Substitutions in a nanobody against a PRC-barrel domain-containing protein

The target is a PRC-barrel domain-containing protein from Alphaproteobacteria.

Target sequence: MRSVREVTGYYVHAKDGNIGHLEEFVVDTDAWVIRYVAIDTVNWWPGKQVIISPTALTGVSWGKRTVDVDLTRDQVQGVPEYRPGQMVDRAYEASYHDYYGYPYYWK

Starting nanobody (numbered sequentially along the chain): QVQLVESGGGLVQSGDSLRLSCTASGRISSNYNMGWYRQAPGKRRELVADILLFGIIVYADSVKGRFTISRDNTKDTVYLQMNSLKPEDTAVYYCNAKNSRTLEDYWGKGTQVTVSS

Here is the predicted structure of the unmutated complex.
């Protein structure tokens, strides 16, 4: 996994409100895909960063630079804690996928 | 079914530039990563450059600063500008399009790049 920090200008909308903007991208260096995105929650949950799998994405608007996710703010807040720059290891990934009921992509 | 068609390869001298293009012949959504891999004889296929979801760009260390990837979403086309070419860049260059969620991917047939010293 490789962390890429980049201000892309994309805002993320949960079902029940804005949750912040994309700030960090966790890239699988074997498959070369984004496995998780980290969100700076500046206006909604100050001082916190949350991580979301692309599995939760329901829509992306390139022109508006918006991303919709199939989660509520409460569901996002309940995710296993992610520290900025933290290595995303298999134990964390299993916890994350178990929390949301997502299948493991590594089996 | 998507087909990828590479063009722009050829024989050039060390220090020259070359521009590769890859166009999808079927519909490719903006949710596909598009990029370039290369394979020299007797070596494994390796990443050169990729444009990931949200426009995140990754490069192999060996090409950073010399190669630039870009994408025209209106034409389903990705480009690779290769500057300051070295003999070590000699390889078959393959276009790849990969669904960023399912990892289903498509490969072009490749275009040969040969850099003479």
């Amino acid at each position: 996994m490789r962390s890429v920090r980049e201000v892309t200008g994309y805002y993320v909308h949960a079902k029940d409100g804005n949750i912040g903007h994309l700030e960090e991208f966790v890239v699988d260096t074997d498959a070369w895909v984004i496995r998780y995105v980290a969100i700076d929650t500046v206006n909604w949950w100050p001082g916190k960063q949350v991580i979301i799998s692309p599995t939760a994405l329901t829509g992306v608007s390139w022109g508006k630079r918006t991303v919709d996710v199939d989660l509520t703010r409460d569901q996002v807040q309940g995710v296993p804690e992610y520290r900025p720059g933290q290595m995303v290891d298999r134990a964390y990934e299993a916890s994350y996928h178990d929390y949301y009921g997502y299948p493991y992509y590594w089996k | 079914q998507v087909q990828l068609v590479e063009s722009g390869g050829g024989l050039v001298q060390s220090g020259d530039s070359l521009r590769l293009s890859c166009t999808a012949s079927g519909r490719i959504s903006s949710n596909y990563n598009m990029g370039w891999y290369r394979q020299a004889p007797g070596k494994r296929r390796e990443l050169v450059a990729d444009i990931l979801l949200f426009g995140i760009i990754v490069y192999a260390d060996s090409v950073k600063g010399r190669f630039t990837i870009s994408r025209d979403n209106t034409k389903d086309t990705v480009y690779l500008q290769m500057n300051s070419l070295k003999p070590e860049d000699t390889a078959v260059y393959y276009c790849n399009a990969k669904n960023s969620r399912t990892l289903e991917d498509y490969w072009g047939k490749g275009t040969q790049v040969t850099v003479s010293s």

All structures and effects on binding described here are computed predictions, not measurements.

Q: Step 1 combines Leu52Lys in the binder's CDR2 with Leu103Ile in CDR3. Leu52 rests against target Val27 and Ile34, and Leu103 against target Val33. What would you expect this pair to do to binding?

A: Probably weaken it greatly, so the starting design remains the running best. No reliable binding pose emerges. Placing a charge against two hydrophobic side chains is a plausible cause, but the substitutions' effects cannot be separated.

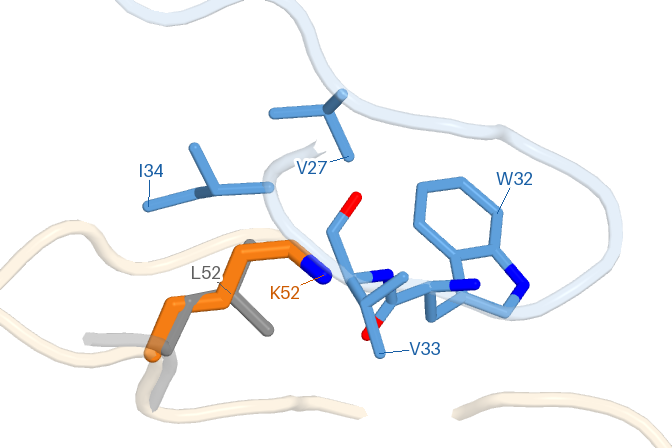
Leu52Lys laid onto the earlier pose near target Val27 and Ile34, with the old side chain gray, the new one orange and target residues blue. The close-ups each come from a single predicted structure, whose polar contacts are dashed; the text goes by what most predictions agree on, which may be fewer bonds.

Q: Step 2 makes Leu52Trp alone, replacing the same leucine beside target Val27 and Ile34. Is this version predicted to bind better than the running best?

A: No, far worse, and it is dropped. The model cannot place it confidently on the target. Tryptophan is hydrophobic but much larger than leucine, which suggests that fit matters here as well as polarity.

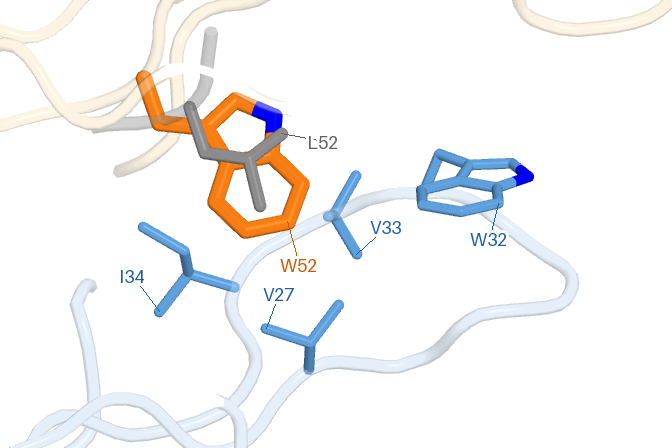
Leu52Trp with target Val27, Trp32, Val33 and Ile34.

Q: Step 3 pairs Asn33Gln in CDR1 with Leu103Val. Asn33 only grazes target Trp32 and Val33, while Leu103 lies against that valine. Is the predicted effect beneficial, detrimental or neutral?

A: Neutral, and the running best stands. Gln33 hydrogen-bonds to the backbone of target Trp32, and both it and binder Lys98 meet target Val33. However, the shorter Val103 makes no lasting contact, and binder Ile56 loses target Ile34. Gains and losses may cancel.

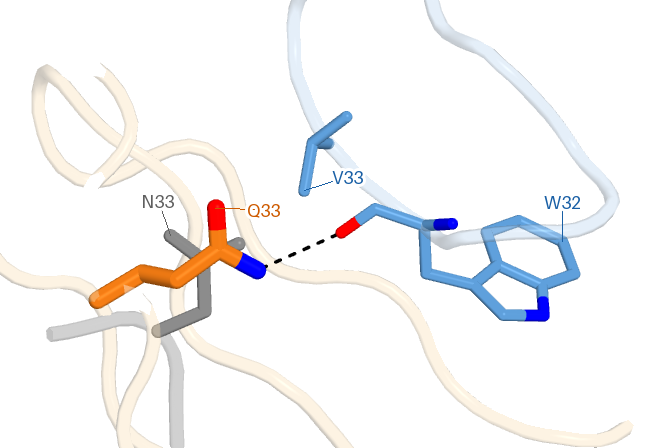
Asn33Gln with target Trp32 and Val33.

Q: Step 4 makes Leu53His in CDR2, where the leucine leans on Trp62 in a target loop. Does this damage predicted binding?

A: It does, severely, and it is discarded. There is no dependable pose to inspect. Histidine's polar, rigid ring probably covers the tryptophan less well than leucine's nonpolar branches.

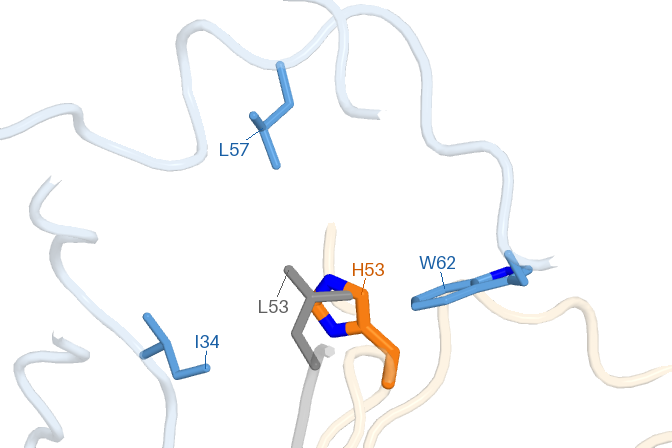
Leu53His laid onto the earlier pose near target Ile34, Leu57 and Trp62.

Q: Step 5 makes Arg101Ile and Leu103Glu, both in CDR3. Arg101 just brushes target Thr55, and Leu103 touches target Val33. What would you expect for binding strength?

A: It probably increases, and this design becomes the running best. Ile101 settles against Pro54 in a target helix. Glu103 keeps the Val33 contact and adds a salt bridge to target Arg35. A nonpolar group suits the proline ring and a negative charge complements the arginine, so either substitution or both could account for the gain.

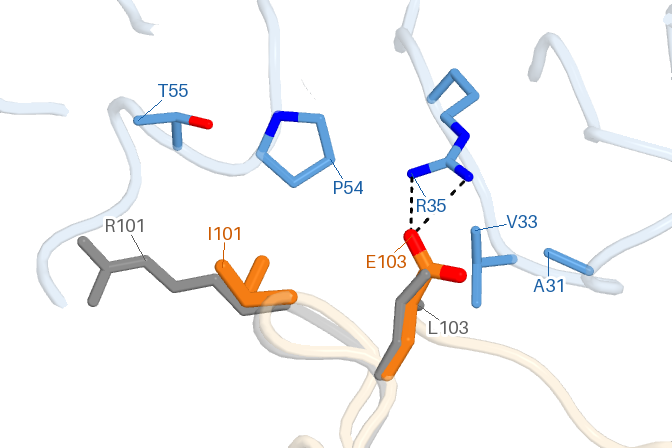
Arg101Ile and Leu103Glu with target Val33, Arg35, Pro54 and Thr55.

Q: Step 6 makes Ile101Val, shortening the side chain that lies on target Pro54. Is this predicted to be a better binder than the running best?

A: No, they are on par, and Ile101 stays. Valine touches target Pro54 and Thr55, while binder Ile56 loses target Val4. The smaller branched side chain apparently covers the proline adequately.

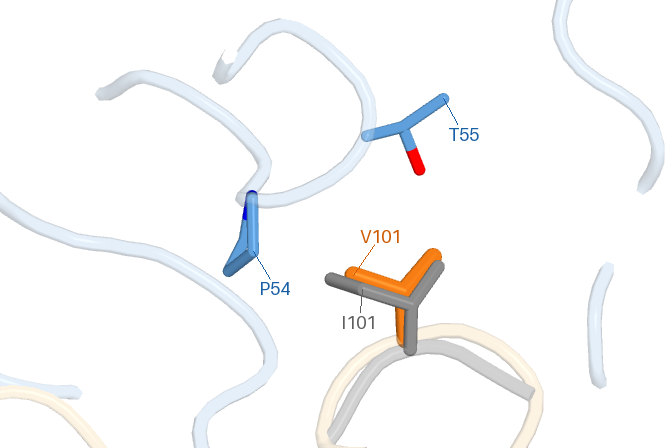
Ile101Val with target Pro54 and Thr55.

Q: Step 7 makes Ile56Phe in CDR2. In the running best, Ile56 sits against target Val4, Glu6, Phe25 and Ile34. Which label fits the prediction: beneficial, detrimental or neutral?

A: Detrimental, so Ile56 stays. The phenylalanine trades target Ile34 for Val27, and binder Leu52 shifts from that valine to target Trp32. Binder Leu53 gains target Pro54, but Ser30 loses its hydrogen bond to target Trp62, and Glu103 leaves target Val33. The bulky ring seems to unsettle the wider interface.

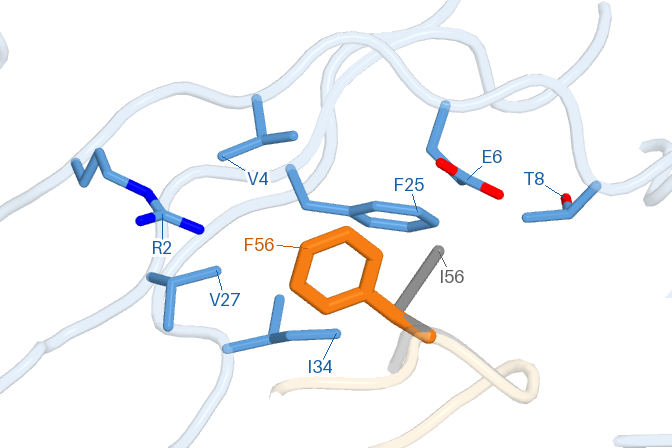
Ile56Phe with target Val4, Glu6, Phe25, Val27 and Ile34.

Q: Step 8 makes Ile56Val at the same site among target Val4, Glu6, Phe25 and Ile34. Is binding expected to suffer?

A: No, predicted binding holds steady, and the running best is unchanged. Valine gives up Glu6 but keeps the three hydrophobic partners. Those probably matter most, and a compact branched side chain is enough to reach them.

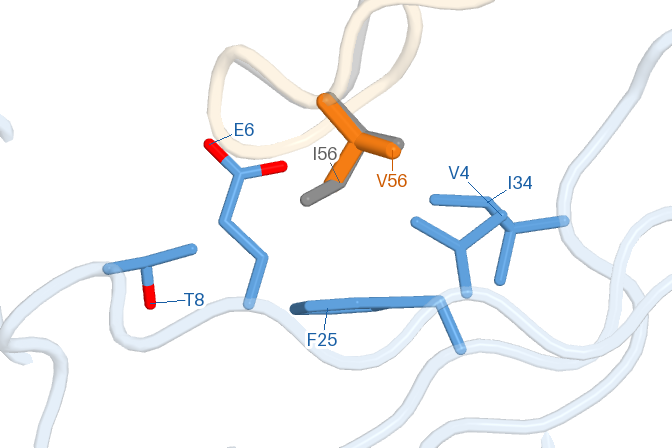
Ile56Val with target Val4, Glu6, Phe25 and Ile34.

Q: Step 9 makes Phe54Val in CDR2. The phenylalanine nestles among target Tyr10, Leu22, Phe25, Val37 and Val67. What would you expect to happen to binding?

A: It probably becomes much weaker, and the substitution is rejected. No convincing complex is predicted. Valine is nonpolar but likely too small to fill this hydrophobic pocket.

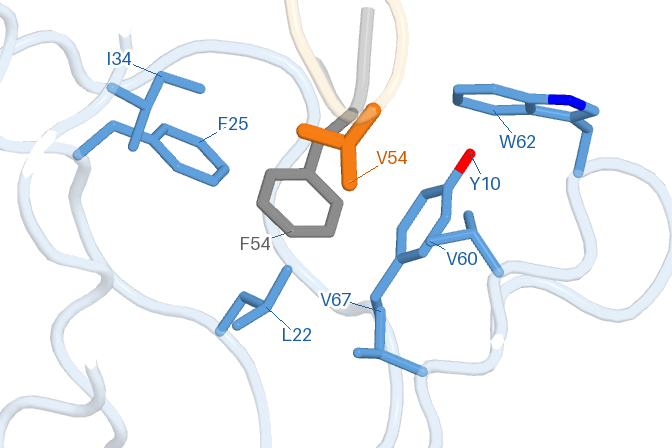
Phe54Val with target Tyr10, Leu22, Phe25 and Val67.

Q: Step 10 makes Asp50Gln in CDR2, where the aspartate has only glancing contact with target Trp32. Does this version outdo the running best in predicted binding?

A: No, the two are about level, and Asp50 stays. Gln50 makes no consistent target contact. Two hydrogen bonds to the target backbone disappear, from binder Asn33 to Trp32 and from binder Lys98 to Ala31. The contacts do not explain why this costs so little.

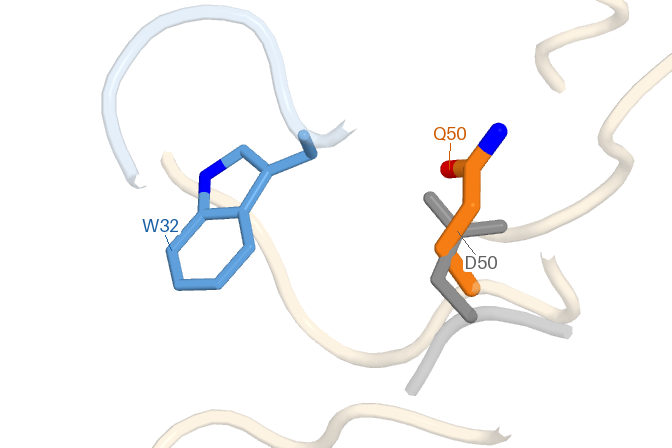
Asp50Gln with target Trp32.

Q: Step 11 makes Ile101Leu, changing the branching of the side chain against target Pro54. Would you predict a beneficial, detrimental or neutral effect?

A: Neutral is the prediction, so Ile101 is retained. Leucine touches the same proline. With isoleucine, valine and leucine faring alike, this site seems undemanding about the exact shape of an aliphatic side chain.

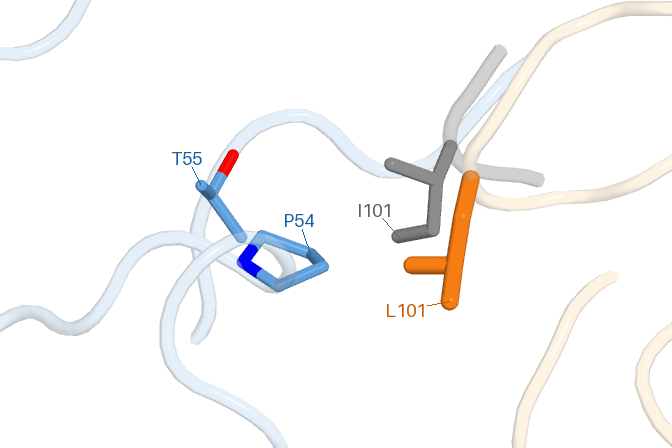
Ile101Leu with target Pro54 and Thr55.

Q: Step 12 makes Phe54Tyr, adding a hydroxyl to the ring surrounded by target Tyr10, Leu22, Phe25, Val37 and Val67. Does this harm predicted binding?

A: It does, and Phe54 stays. Tyrosine keeps target Leu22, Phe25 and Val37, but exchanges Tyr10 and Val67 for Ile34 and Leu57. The ring probably shifts to accommodate a polar group in largely nonpolar surroundings. Its retained bulk may explain why it fares less badly than valine.

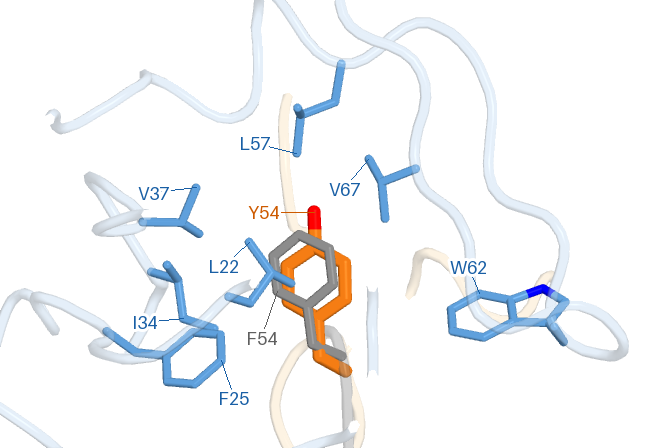
Phe54Tyr with target Leu22, Phe25, Ile34, Val37, Leu57 and Val67.

Q: Step 13 makes Ser30Arg in CDR1. The serine lies against target Trp62 and hydrogen-bonds to it. How would you expect binding to respond?

A: It probably strengthens, and Arg30 joins the running best. The hydrogen bond is gone, but the contact with Trp62 remains. Arginine's long chain may cover more of the ring, and its positive charge could interact favorably with the aromatic face.

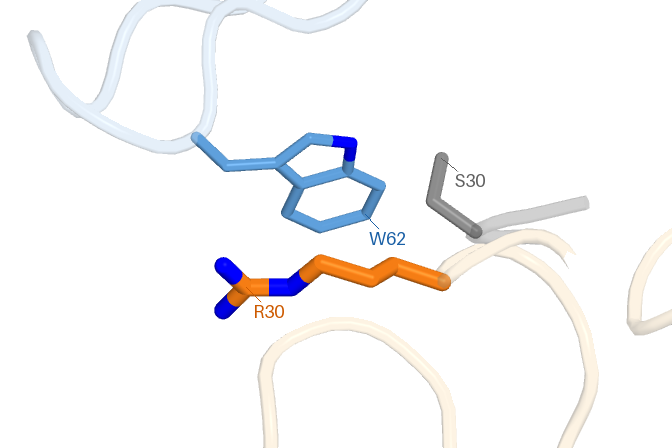
Ser30Arg with target Trp62.

Q: Step 14 makes Ser100Asp in CDR3, where the serine scarcely reaches target Val33 and Ile34. Is the result predicted to bind better than the running best?

A: No, much worse, so Ser100 stays. Asp100 presses against Val33 and hydrogen-bonds to the backbone of Ile34, and binder Ile101 gains target Leu57. Yet binder Asn33 and Lys98 lose their hydrogen bonds to the target backbone, and Ile56 loses target Val4. Those bonds also vanish with Asp50Gln at little cost, so a likelier cause is the partial burial of a charge beside hydrophobic residues.

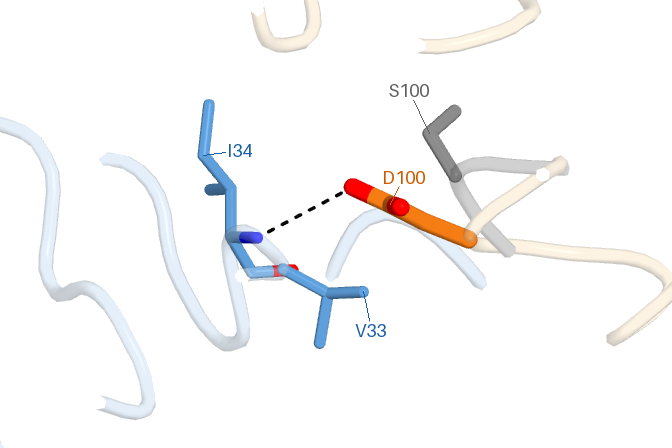
Ser100Asp with target Val33 and Ile34.

Q: Step 15 combines Asn33Lys with Phe54Asn. In the running best, Asn33 hydrogen-bonds to the backbone of target Trp32, and Phe54 contacts target Tyr10, Leu22, Phe25, Val37 and Val67. Is the predicted effect beneficial, detrimental or neutral?

A: Strongly detrimental, and neither is kept. The model finds no trustworthy pose. Lysine might disrupt the backbone bond, and asparagine might suit the pocket poorly, but this step cannot divide the blame.

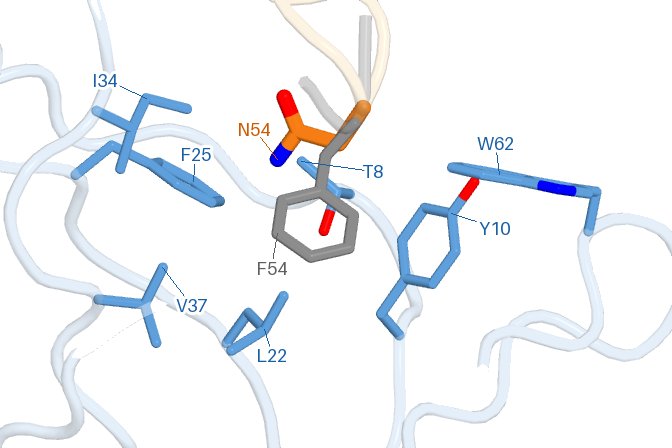
Phe54Asn laid onto the earlier pose near target Tyr10, Leu22, Phe25 and Val37.

Q: Step 16 makes Lys98Phe in CDR3, replacing a lysine that hydrogen-bonds to the backbone of target Ala31. Is this expected to damage binding?

A: Yes, predicted binding suffers heavily, and Lys98 stays. Phe98 touches target Val33 but cannot make the hydrogen bond. Binder Ile101 loses target Pro54, and Glu103 loses both target Val33 and its salt bridge to Arg35. The ring probably displaces CDR3, which may matter more than the lost hydrogen bond.

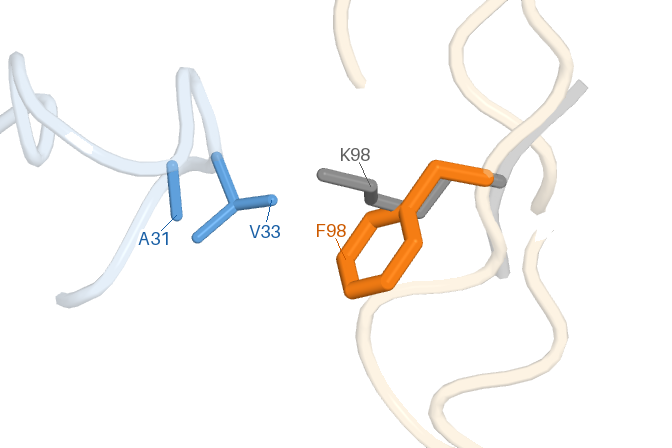
Lys98Phe with target Ala31 and Val33.

Q: Step 17 makes Phe54Asn alone, replacing the ring among target Tyr10, Leu22, Phe25, Val37 and Val67. What effect on binding would you expect, if any?

A: Probably a large loss, and it is discarded. Again no pose is reliable. This substitution is enough to account for step 15, leaving the effect of Asn33Lys unknown. Asparagine is both small and polar, whereas the pocket appears to need bulk and hydrophobicity together.

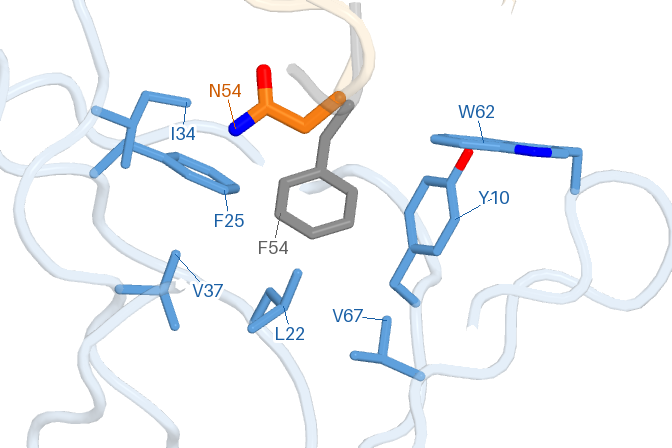
Phe54Asn laid onto the earlier pose near target Tyr10, Leu22, Phe25, Val37 and Val67.

Q: Step 18 makes Asn31Leu in CDR1, where the asparagine only skims target Trp62. Is this version predicted to bind better than the running best?

A: Yes, and it becomes the running best. Leu31 lies against Trp62, joining binder Arg30 and Leu53 there. Replacing a polar amide with a nonpolar side chain probably shields more of the tryptophan from water.

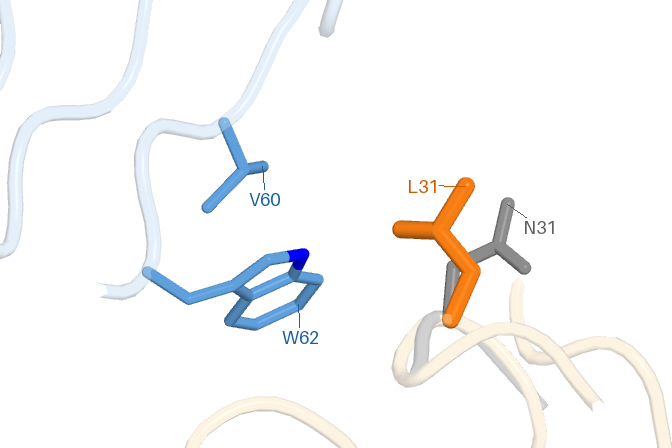
Asn31Leu with target Val60 and Trp62.

The best design overall carries Ser30Arg, Asn31Leu, Arg101Ile and Leu103Glu. It has a confidently modelled interface and is predicted to bind far better than the starting nanobody.

Final sequence: QVQLVESGGGLVQSGDSLRLSCTASGRISRLYNMGWYRQAPGKRRELVADILLFGIIVYADSVKGRFTISRDNTKDTVYLQMNSLKPEDTAVYYCNAKNSITEEDYWGKGTQVTVSS

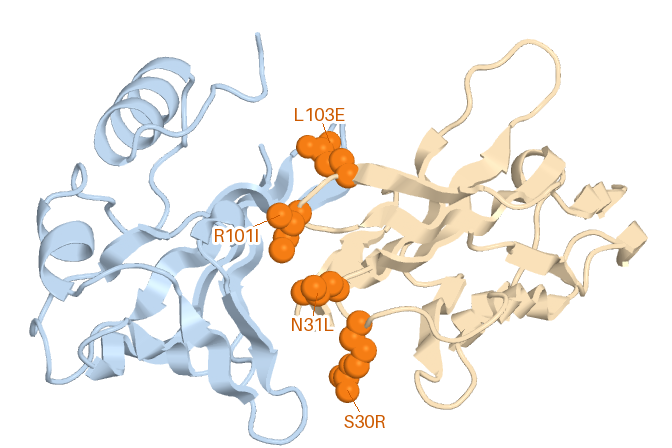
The whole final complex, with the target pale blue, the binder pale orange and side chains that differ from the start as orange spheres.

Against this target, the predictions favor a closely fitted hydrophobic CDR2. Binder position 54 wants phenylalanine among target Tyr10, Leu22, Phe25 and Val67. Leucine suits position 52 against target Val27 and Ile34, and isoleucine or valine suits position 56 against target Val4, Phe25 and Ile34. Target Trp62 is best covered by binder Arg30, Leu31 and Leu53. Target Trp32 is met by binder Tyr37, Leu47 and Val58, none of which is varied here, and its backbone by Asn33.

In CDR3, the predictions favor an aliphatic residue at position 101 on target Pro54 together with glutamate at 103 beside target Arg35, while keeping Lys98 by the backbone of target Ala31 and serine at 100. They argue against bulky rings at binder positions 52, 56 and 98, histidine at 53, a smaller or more polar residue at 54, and aspartate at 100. A new contact appears most useful when its chemistry suits the target surface and it leaves the neighboring fit intact.